Recognition of a GGDEF domain by a nanobody

The surface covered by this nanobody is formed by two helices and neighboring loops of a GGDEF domain-containing protein from Acinetobacter. It mixes charged and polar side chains with exposed backbone and small nonpolar patches. All structures here are modeled, and every effect on binding is a prediction drawn from them rather than a measurement.

Target sequence: MLNIFKNNQFRHNSALIFIDNNKFKAINDHYGHLAGDAVLREMANRLMQSVRQEDFISRLGGDEFAIILHTIHHSDHLQTIAEGLLASCDEPLDFNGQLIHFSFSLGIAFSQFADNPDDLVMQADQAMYKA

Starting nanobody: QVQLQESGGGLVQAGGSLRLSCAASGNIFSNNVMGWYRQAPGKEREFVAAIYKSGTAAYADSVKGRFTISRDNAKNTVYLQMNSLKPEDTAVYYCASGWGEYWGQGTQVTVSS

Backbone model:
Amino acid sequence: MLNIFKNNQFRHNSALIFIDNNKFKAINDHYGHLAGDAVLREMANRLMQSVRQEDFISRLGGDEFAIILHTIHHSDHLQTIAEGLLASCDEPLDFNGQLIHFSFSLGIAFSQFADNPDDLVMQADQAMYKA
Amino acid sequence: QVQLQESGGGLVQAGGSLRLSCAASGNIFSNNVMGWYRQAPGKEREFVAAIYKSGTAAYADSVKGRFTISRDNAKNTVYLQMNSLKPEDTAVYYCASGWGEYWGQGTQVTVSS
Repeated sequence: MLNIFKNNQFRHNSALIFIDNNKFKAINDHYGHLAGDAVLREMANRLMQSVRQEDFISRLGGDEFAIILHTIHHSDHLQTIAEGLLASCDEPLDFNGQLIHFSFSLGIAFSQFADNPDDLVMQADQAMYKA
Repeated sequence: QVQLQESGGGLVQAGGSLRLSCAASGNIFSNNVMGWYRQAPGKEREFVAAIYKSGTAAYADSVKGRFTISRDNAKNTVYLQMNSLKPEDTAVYYCASGWGEYWGQGTQVTVSS
């Protein structure tokens, strides 16, 4: 995913969202690692159903995901997308009769406020840290 | 040039029902989340409902249980069934694609007490 930006995929009207599952270790500790794996698969599926056709989603490893958004001309649109992504996790996962509630946090960076792809990545990472 | 067109708004008495429709061009409908937003006079536009590509729906708390969003993929149309309408539901209702990448021009809903 990050190499796409470094290979001149950086665009003026784009955004990067980093996504981290909240309390994923606690989910594994309480329900077991098979349930944790199911949460990650369900999270990935819900994120894929929430993004637009032109948007790119990738798993970075562990419990982290990234989304590259294209055709983003205003920060208000980016905010609306972020709110929609967060809403996608309102319903719990039913894992073998157990209802598992999960949520995630977003770190968001808009290309119009970044000097280059590395700066965009740094801004998204810093936004995730403060969330 | 109009890619989203709302219809079905109007005047209705409190407790009544309306069904809004939004006809969309195929490119902005078939692979996108579709949604409804509303804006009352003097207020910011607020989220009402969304229907994901899968057909799963999300709703604002203020409309849960009263409003139902649905989509007809063959007709590139999204619907908002509004039941048990309240004066507080009075607003211009906007159809949106891609979380606000495209917006319709809006349709007025007025709920009289």

Residues are numbered sequentially along each chain, not by an antibody scheme. Each step alters the running best, initially the starting nanobody.

The first step is Lys53Arg in CDR2. The lysine hydrogen-bonds to the backbone of target Met48 and Val51 and rests against Gln49. Predicted affinity is lower, and lysine stays. The variant has no reliable modeled pose. Since the charge is preserved, the likely difficulty is shape: a broad guanidinium group may not fit where a compact ammonium group meets the backbone.

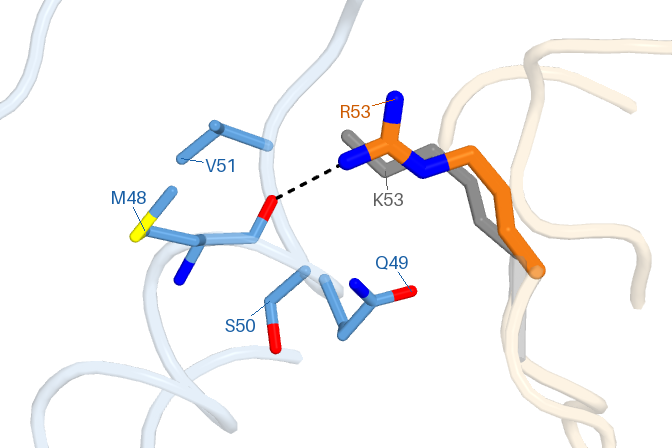
Lys53Arg beside target Met48, Gln49, Ser50 and Val51, with the old side chain gray, the new one orange and target residues blue. Each close-up shows one of several predicted models, with close polar atoms joined by dashes; the text goes by what most predictions agree on, which may be fewer bonds.

Ser54Asn alters the adjacent serine, which lies against target Gln49 and hydrogen-bonds to it through its own backbone. The calculation favors the change, and it enters the running best. Asparagine makes the same contacts, while binder Glu101 stops packing against target Arg52. These contacts do not explain the gain.

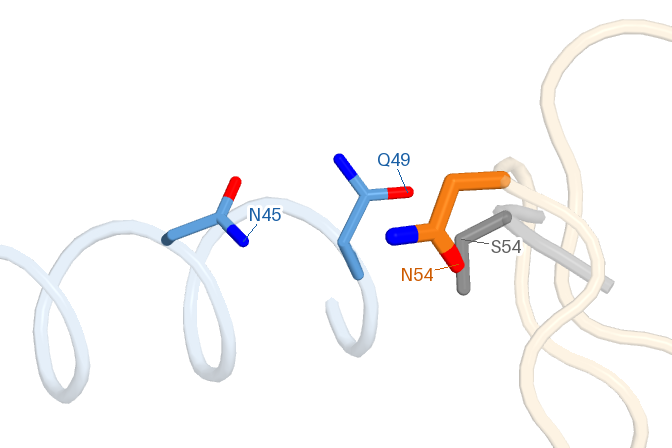
Ser54Asn near target Asn45 and Gln49.

Lys53Trp/Asn54Gly replaces both the lysine that bonds to the backbone of target Met48 and Val51 and the asparagine on Gln49. The variant is expected to be a much weaker binder and is set aside. Its placement on the target is uncertain. An indole cannot reproduce the bonding of an ammonium group, and glycine may loosen the loop, but the effects cannot be separated.

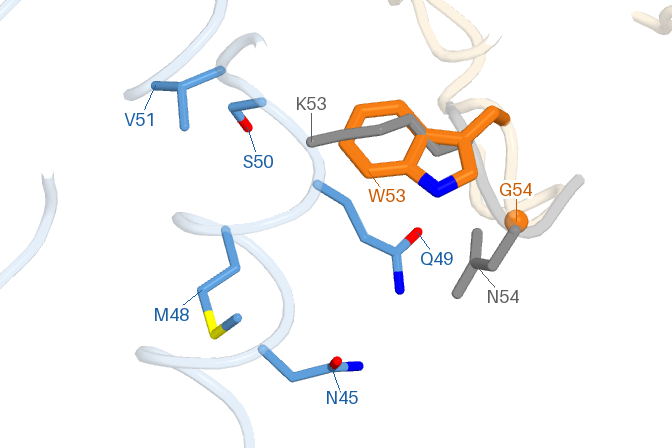
Lys53Trp/Asn54Gly with target Asn45 and Met48 through Val51.

Asn32Asp/Glu101Asp spans CDR1 and CDR3. Asn32 only grazes target Arg52 and Gln53. Glu101 forms a salt bridge with Arg52, lies near the like charge of target Glu54, and meets His77 through packing and a backbone hydrogen bond. Predicted affinity is much higher, and both changes are carried forward. Asp32 remains peripheral, while Asp101 keeps the salt bridge and the nearby like charge but leaves His77. In CDR2, Tyr52 bonds to the backbone of target Gly84, Lys53 adds a backbone-to-backbone bond with Gln49, and Ala58 settles on Ala87. The pair may let the whole nanobody seat better, although neither change can be credited alone.

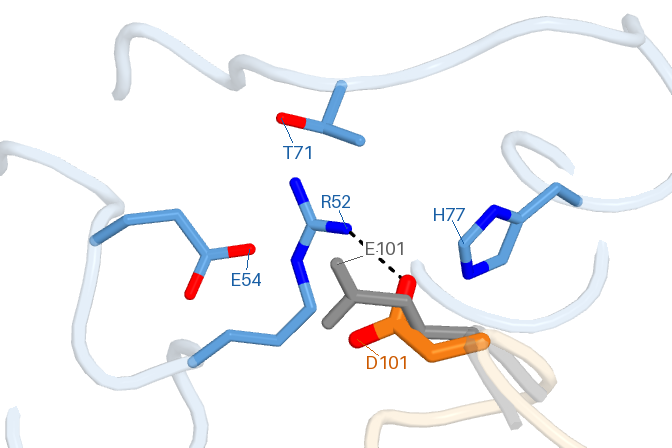
Glu101Asp among target Arg52, Glu54, Thr71 and His77.

Asn54Trp returns to the residue that packs against target Gln49 and bonds to it through the backbone. The calculation strongly disfavors it, so asparagine remains. No dependable pose emerges. Serine and asparagine both fit here, which suggests that the indole is too bulky.

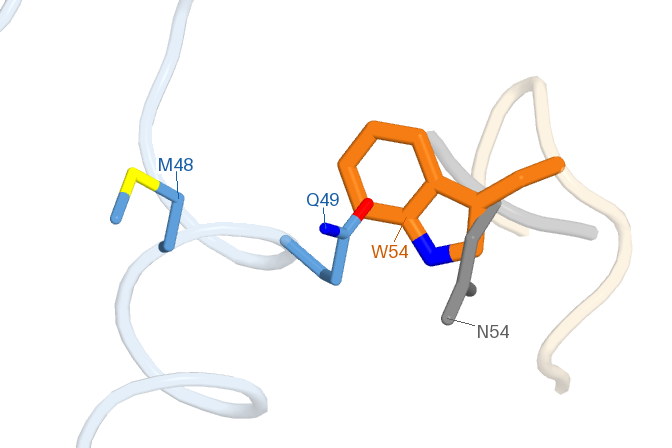
Asn54Trp laid onto the earlier design's pose, beside target Met48 and Gln49.

In Asn31Asp/Lys53Leu, the CDR1 asparagine has no steady target contact, whereas the lysine engages target Met48, Gln49 and Val51. Predicted affinity is far lower, and neither change is kept. The model cannot place this variant with confidence. Leucine has no side-chain donor for the target backbone, a plausible cause, though the added acid may contribute.

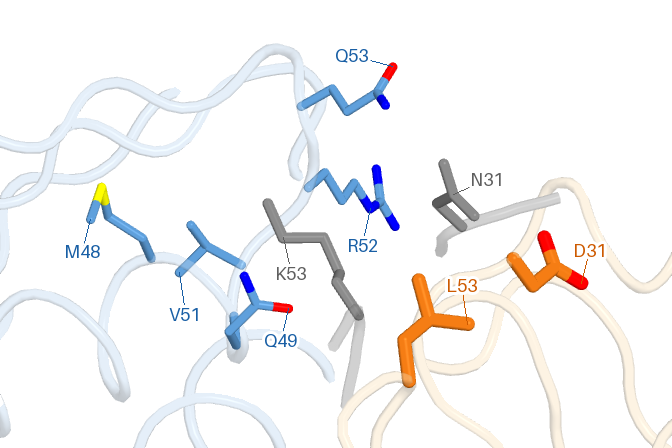
Lys53Leu/Asn31Asp with target Met48, Gln49, Val51, Arg52 and Gln53.

Phe29Tyr/Gly98Gln alters a CDR1 ring resting on target Gln53 and a CDR3 glycine whose backbone bonds to target His77. A much weaker binder is expected, and the running best stands. The binding pose is unresolved. Glutamine could crowd the close approach of CDR3, or the new hydroxyl could disturb CDR1.

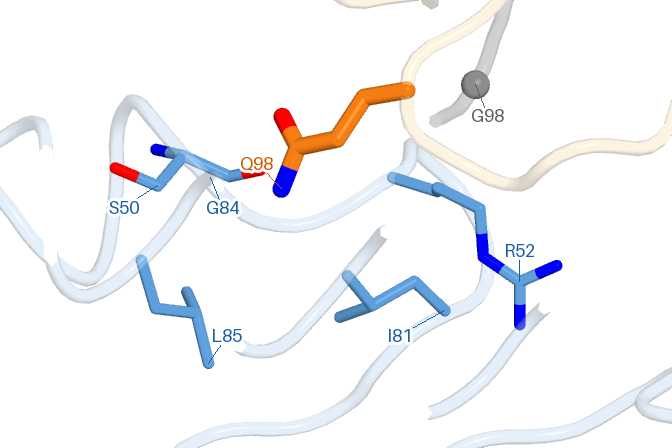
Gly98Gln laid onto the earlier design's pose, near target Ser50, Arg52, Ile81, Gly84 and Leu85.

Tyr59Ile/Gly98Asn combines a CDR2 tyrosine that brushes target Asp90 with the same glycine at His77. The pair is disfavored by the calculation and dropped. Ile59 makes no lasting contact, while Asn98 keeps the His77 bond and packs against target Arg52. Binder Asp101 also bonds to His77. CDR2, however, loses the bond from Tyr52 to the target Ser88 backbone, the Lys53 backbone bond to Gln49, and the packing of Ala58 on Ala87. Position 98 can therefore hold a side chain, but the gains around CDR3 appear not to repay the losses across the interface.

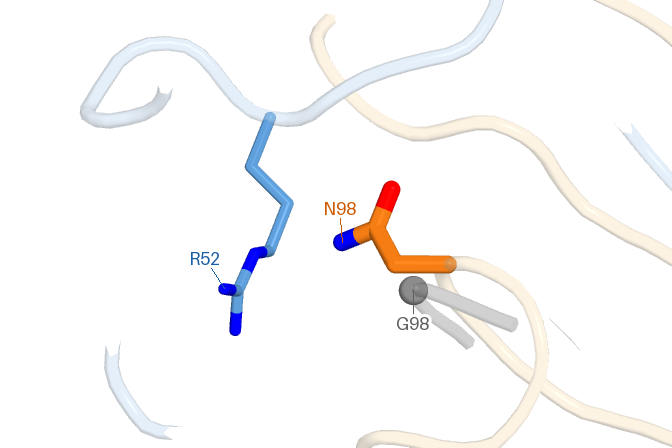
Gly98Asn beside target Arg52.

Ala58Pro/Gly100Pro introduces prolines at the alanine lying on target Ala87 and at a CDR3 glycine that skims target His77. Predicted affinity falls steeply, and both are discarded. No convincing complex is obtained. Proline restricts backbone angles and removes an amide hydrogen, so either substitution could distort its loop.

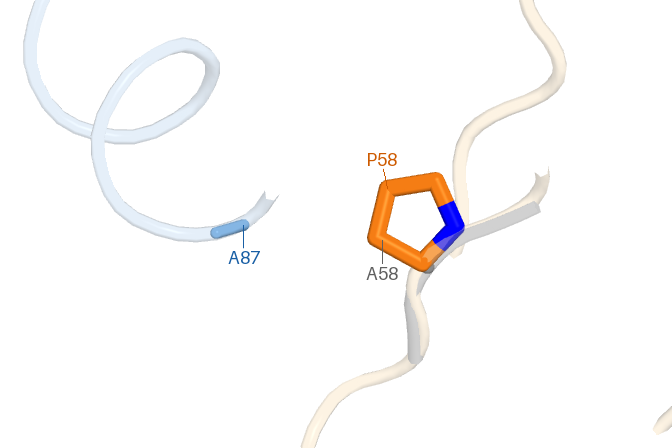
Ala58Pro laid onto the earlier design's pose, next to target Ala87.

Asn31Leu/Tyr52Ile pairs the CDR1 asparagine, still without a steady partner, with a well-connected CDR2 residue. Tyr52 packs against target Gln49, Ser50 and Ser88 and hydrogen-bonds to the backbone of Gly84 and Ser88. The calculation strongly disfavors the variant, which is not retained. Its pose is uncertain. Isoleucine has neither the reach nor the hydroxyl of tyrosine, making it the likelier cause, although it is not tested alone.

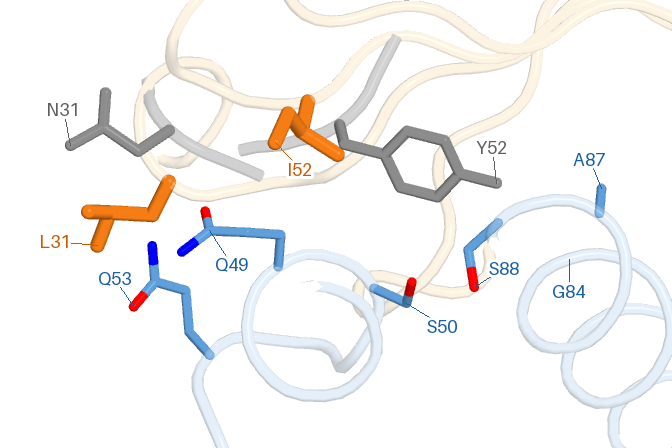
Tyr52Ile/Asn31Leu laid onto the earlier design's pose, with target Gln49, Ser50, Gln53, Gly84, Ala87 and Ser88.

Thr56Arg changes a CDR2 threonine that has no consistent contact with the target. This variant is expected to be a stronger binder and becomes the running best. Arginine forms a salt bridge with target Glu91 and packs against target Arg46. Its length probably brings in an ion pair that threonine cannot reach. That appears to outweigh the like charge of Arg46 and a new proximity between binder Asp61 and target Asp90.

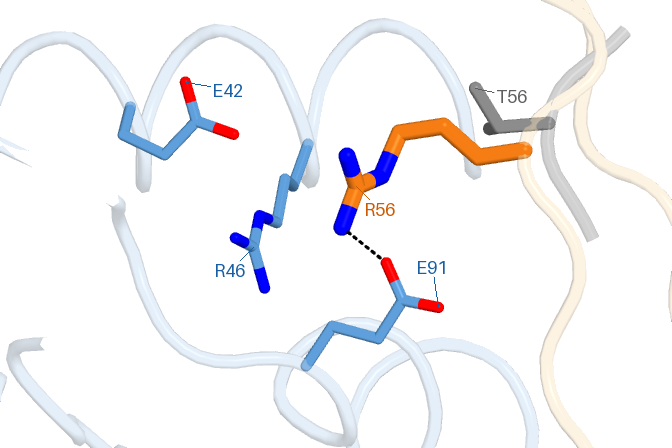
Thr56Arg with target Glu42, Arg46 and Glu91.

Gly100Ser adds a small side chain to the glycine at the edge of target His77. Predicted affinity is much lower, so glycine is retained. The variant finds no well-defined pose. So large an effect at so slight a contact suggests that CDR3 needs a backbone conformation, or a tight clearance, that suits glycine.

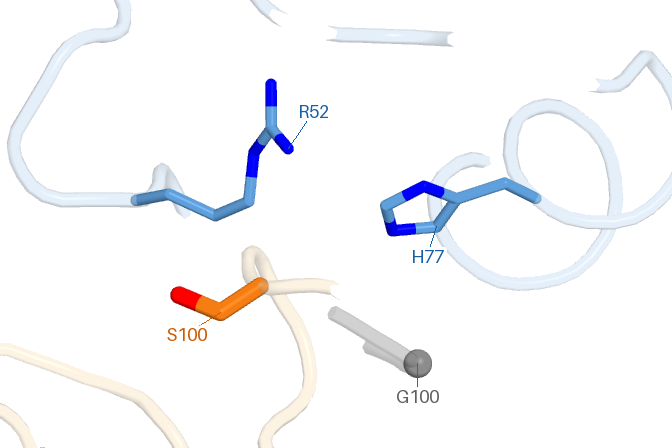
Gly100Ser laid onto the earlier design's pose, near target Arg52 and His77.

Gly100Trp puts a large aromatic group at the same lightly contacting position beside target His77. It is heavily disfavored by the calculation and left behind. Again the pose is unreliable. With small and large side chains faring alike, the loss of glycine itself is the probable cause.

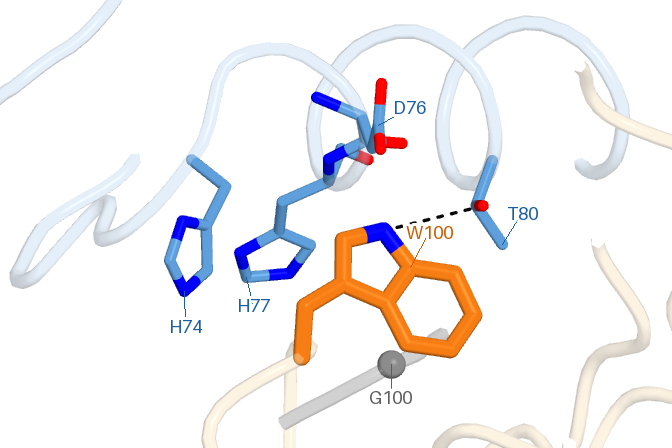
Gly100Trp with target His74, Asp76, His77 and Thr80.

Arg56Phe/Tyr59Thr replaces the arginine that meets target Glu91 and Arg46, along with the tyrosine grazing Asp90. The result is expected to be a far weaker binder, and the running best is unchanged. Phe56 packs against target Ser88 and Glu91, Thr59 stays marginal at Asp90, and binder Asp101 gains a bond to His77. Nonpolar packing seems a poor substitute for the salt bridge, though the loss of tyrosine may also matter.

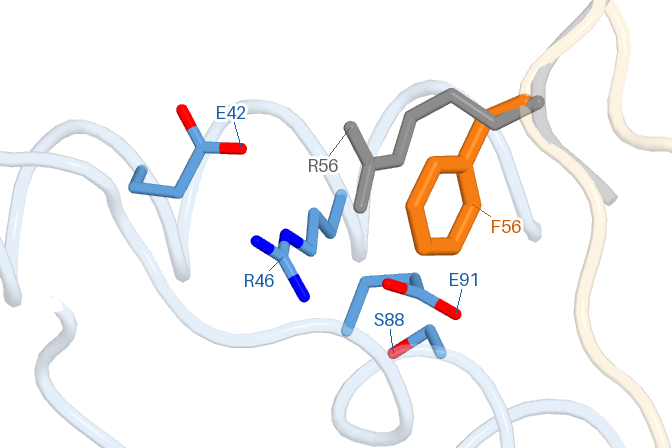
Arg56Phe among target Glu42, Arg46, Ser88 and Glu91.

Lys53Tyr/Trp99Asn alters the lysine at target Met48, Gln49 and Val51 together with the CDR3 tryptophan. Trp99 packs against target Thr80, Ile81 and Gly84, bonds to the Ser50 backbone, and uses its own backbone to bond to His77. Predicted affinity is much lower, and the pair is rejected. The model gives no trustworthy arrangement. Tyrosine lacks the ammonium group and asparagine the broad ring surface, so either loss could be responsible.

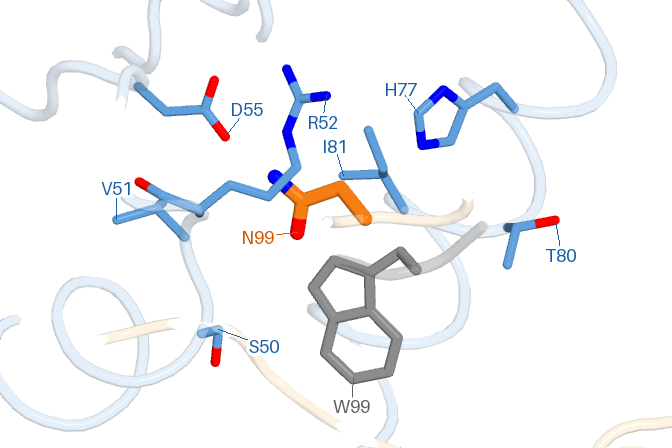
Trp99Asn laid onto the earlier design's pose, with target Ser50, Val51, Arg52, Asp55, His77, Thr80 and Ile81.

Arg56Asp/Trp99His reverses the charge paired with target Glu91 and shrinks the ring lying on Thr80, Ile81 and Gly84. The calculation strongly disfavors this combination, and it is not adopted. No secure pose is found. Aspartate could be repelled by Glu91, and histidine would cover less of the helix, but their shares are unknown.

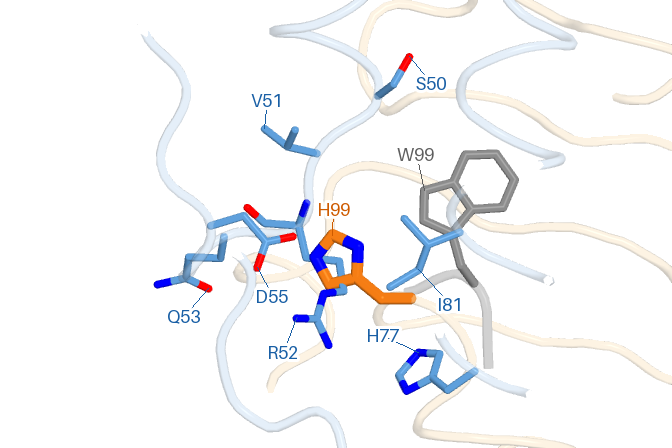
Trp99His laid onto the earlier design's pose, with target Ser50 through Gln53, Asp55, His77 and Ile81.

Asp32Glu/Val33Pro changes adjacent CDR1 residues. Asp32 by now has no steady contact, and Val33 rests on target Ser50. Predicted affinity is higher, and both changes join the running best. Glu32 packs against target Arg52 and hydrogen-bonds to the Gln53 backbone, while Pro33 lies on Val51. The longer acid may reach the target loop more easily and proline may steady CDR1, but only their joint effect is known.

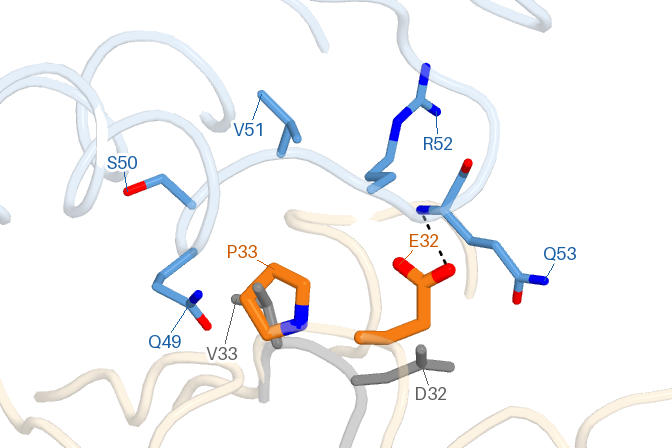
Val33Pro/Asp32Glu along target Gln49 through Gln53.

Ala58Arg/Tyr59Asn exchanges the alanine on target Ala87 and the tyrosine at the fringe of Asp90. A much weaker binder is expected, and neither change is taken forward. The complex cannot be modeled with confidence. Arginine may be too large for the close contact with Ala87, or the loop may miss the tyrosine's support.

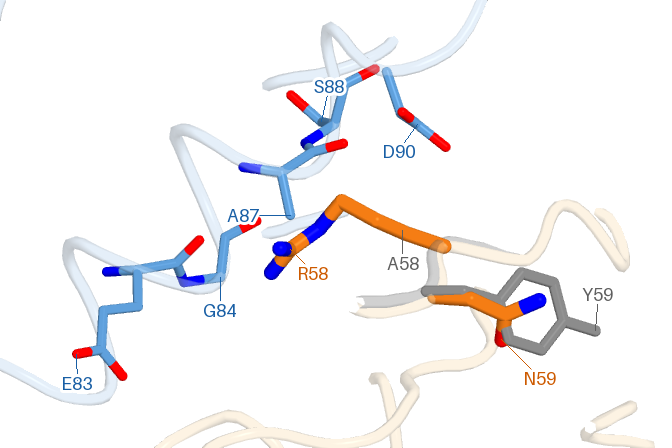
Ala58Arg/Tyr59Asn laid onto the earlier design's pose, near target Glu83, Gly84, Ala87, Ser88 and Asp90.

The best design overall carries Asn32Glu/Val33Pro/Ser54Asn/Thr56Arg/Glu101Asp. Its predicted affinity is much higher than that of the starting nanobody, and its interface is modeled with confidence.

Final nanobody: QVQLQESGGGLVQAGGSLRLSCAASGNIFSNEPMGWYRQAPGKEREFVAAIYKNGRAAYADSVKGRFTISRDNAKNTVYLQMNSLKPEDTAVYYCASGWGDYWGQGTQVTVSS

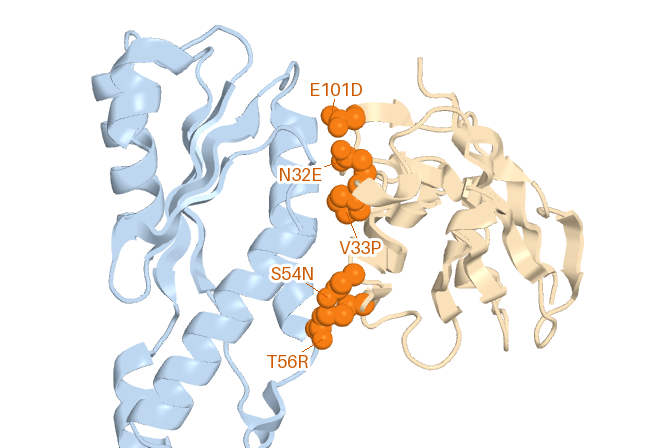
The final complex, with the target pale blue, the binder pale orange and side chains that differ from the start as orange spheres.

On this target, the predictions favor side chains that bond to exposed backbone. Binder Lys53 serves target Met48 and Val51, where even arginine is disfavored. Tyr52 reaches Gly84 and Ser88, and Trp99 bonds to Ser50 while covering Thr80, Ile81 and Gly84. Both aromatics appear worth keeping, although they are only replaced alongside other changes.

Around this core, the favored design matches the target's charges, with Arg56 at target Glu91, Asp101 at Arg52 and framework Lys64 at Asp90. Glu32 and Pro33 together follow the target loop from Val51 to Gln53, and framework Tyr37 rests on Thr80. Close approaches are best served by compact residues: Asn54 at target Gln49, Ala58 at Ala87, and Gly98 and Gly100 near His77. The predictions argue most directly against replacing Lys53, placing a bulky ring at position 54, or giving position 100 a side chain.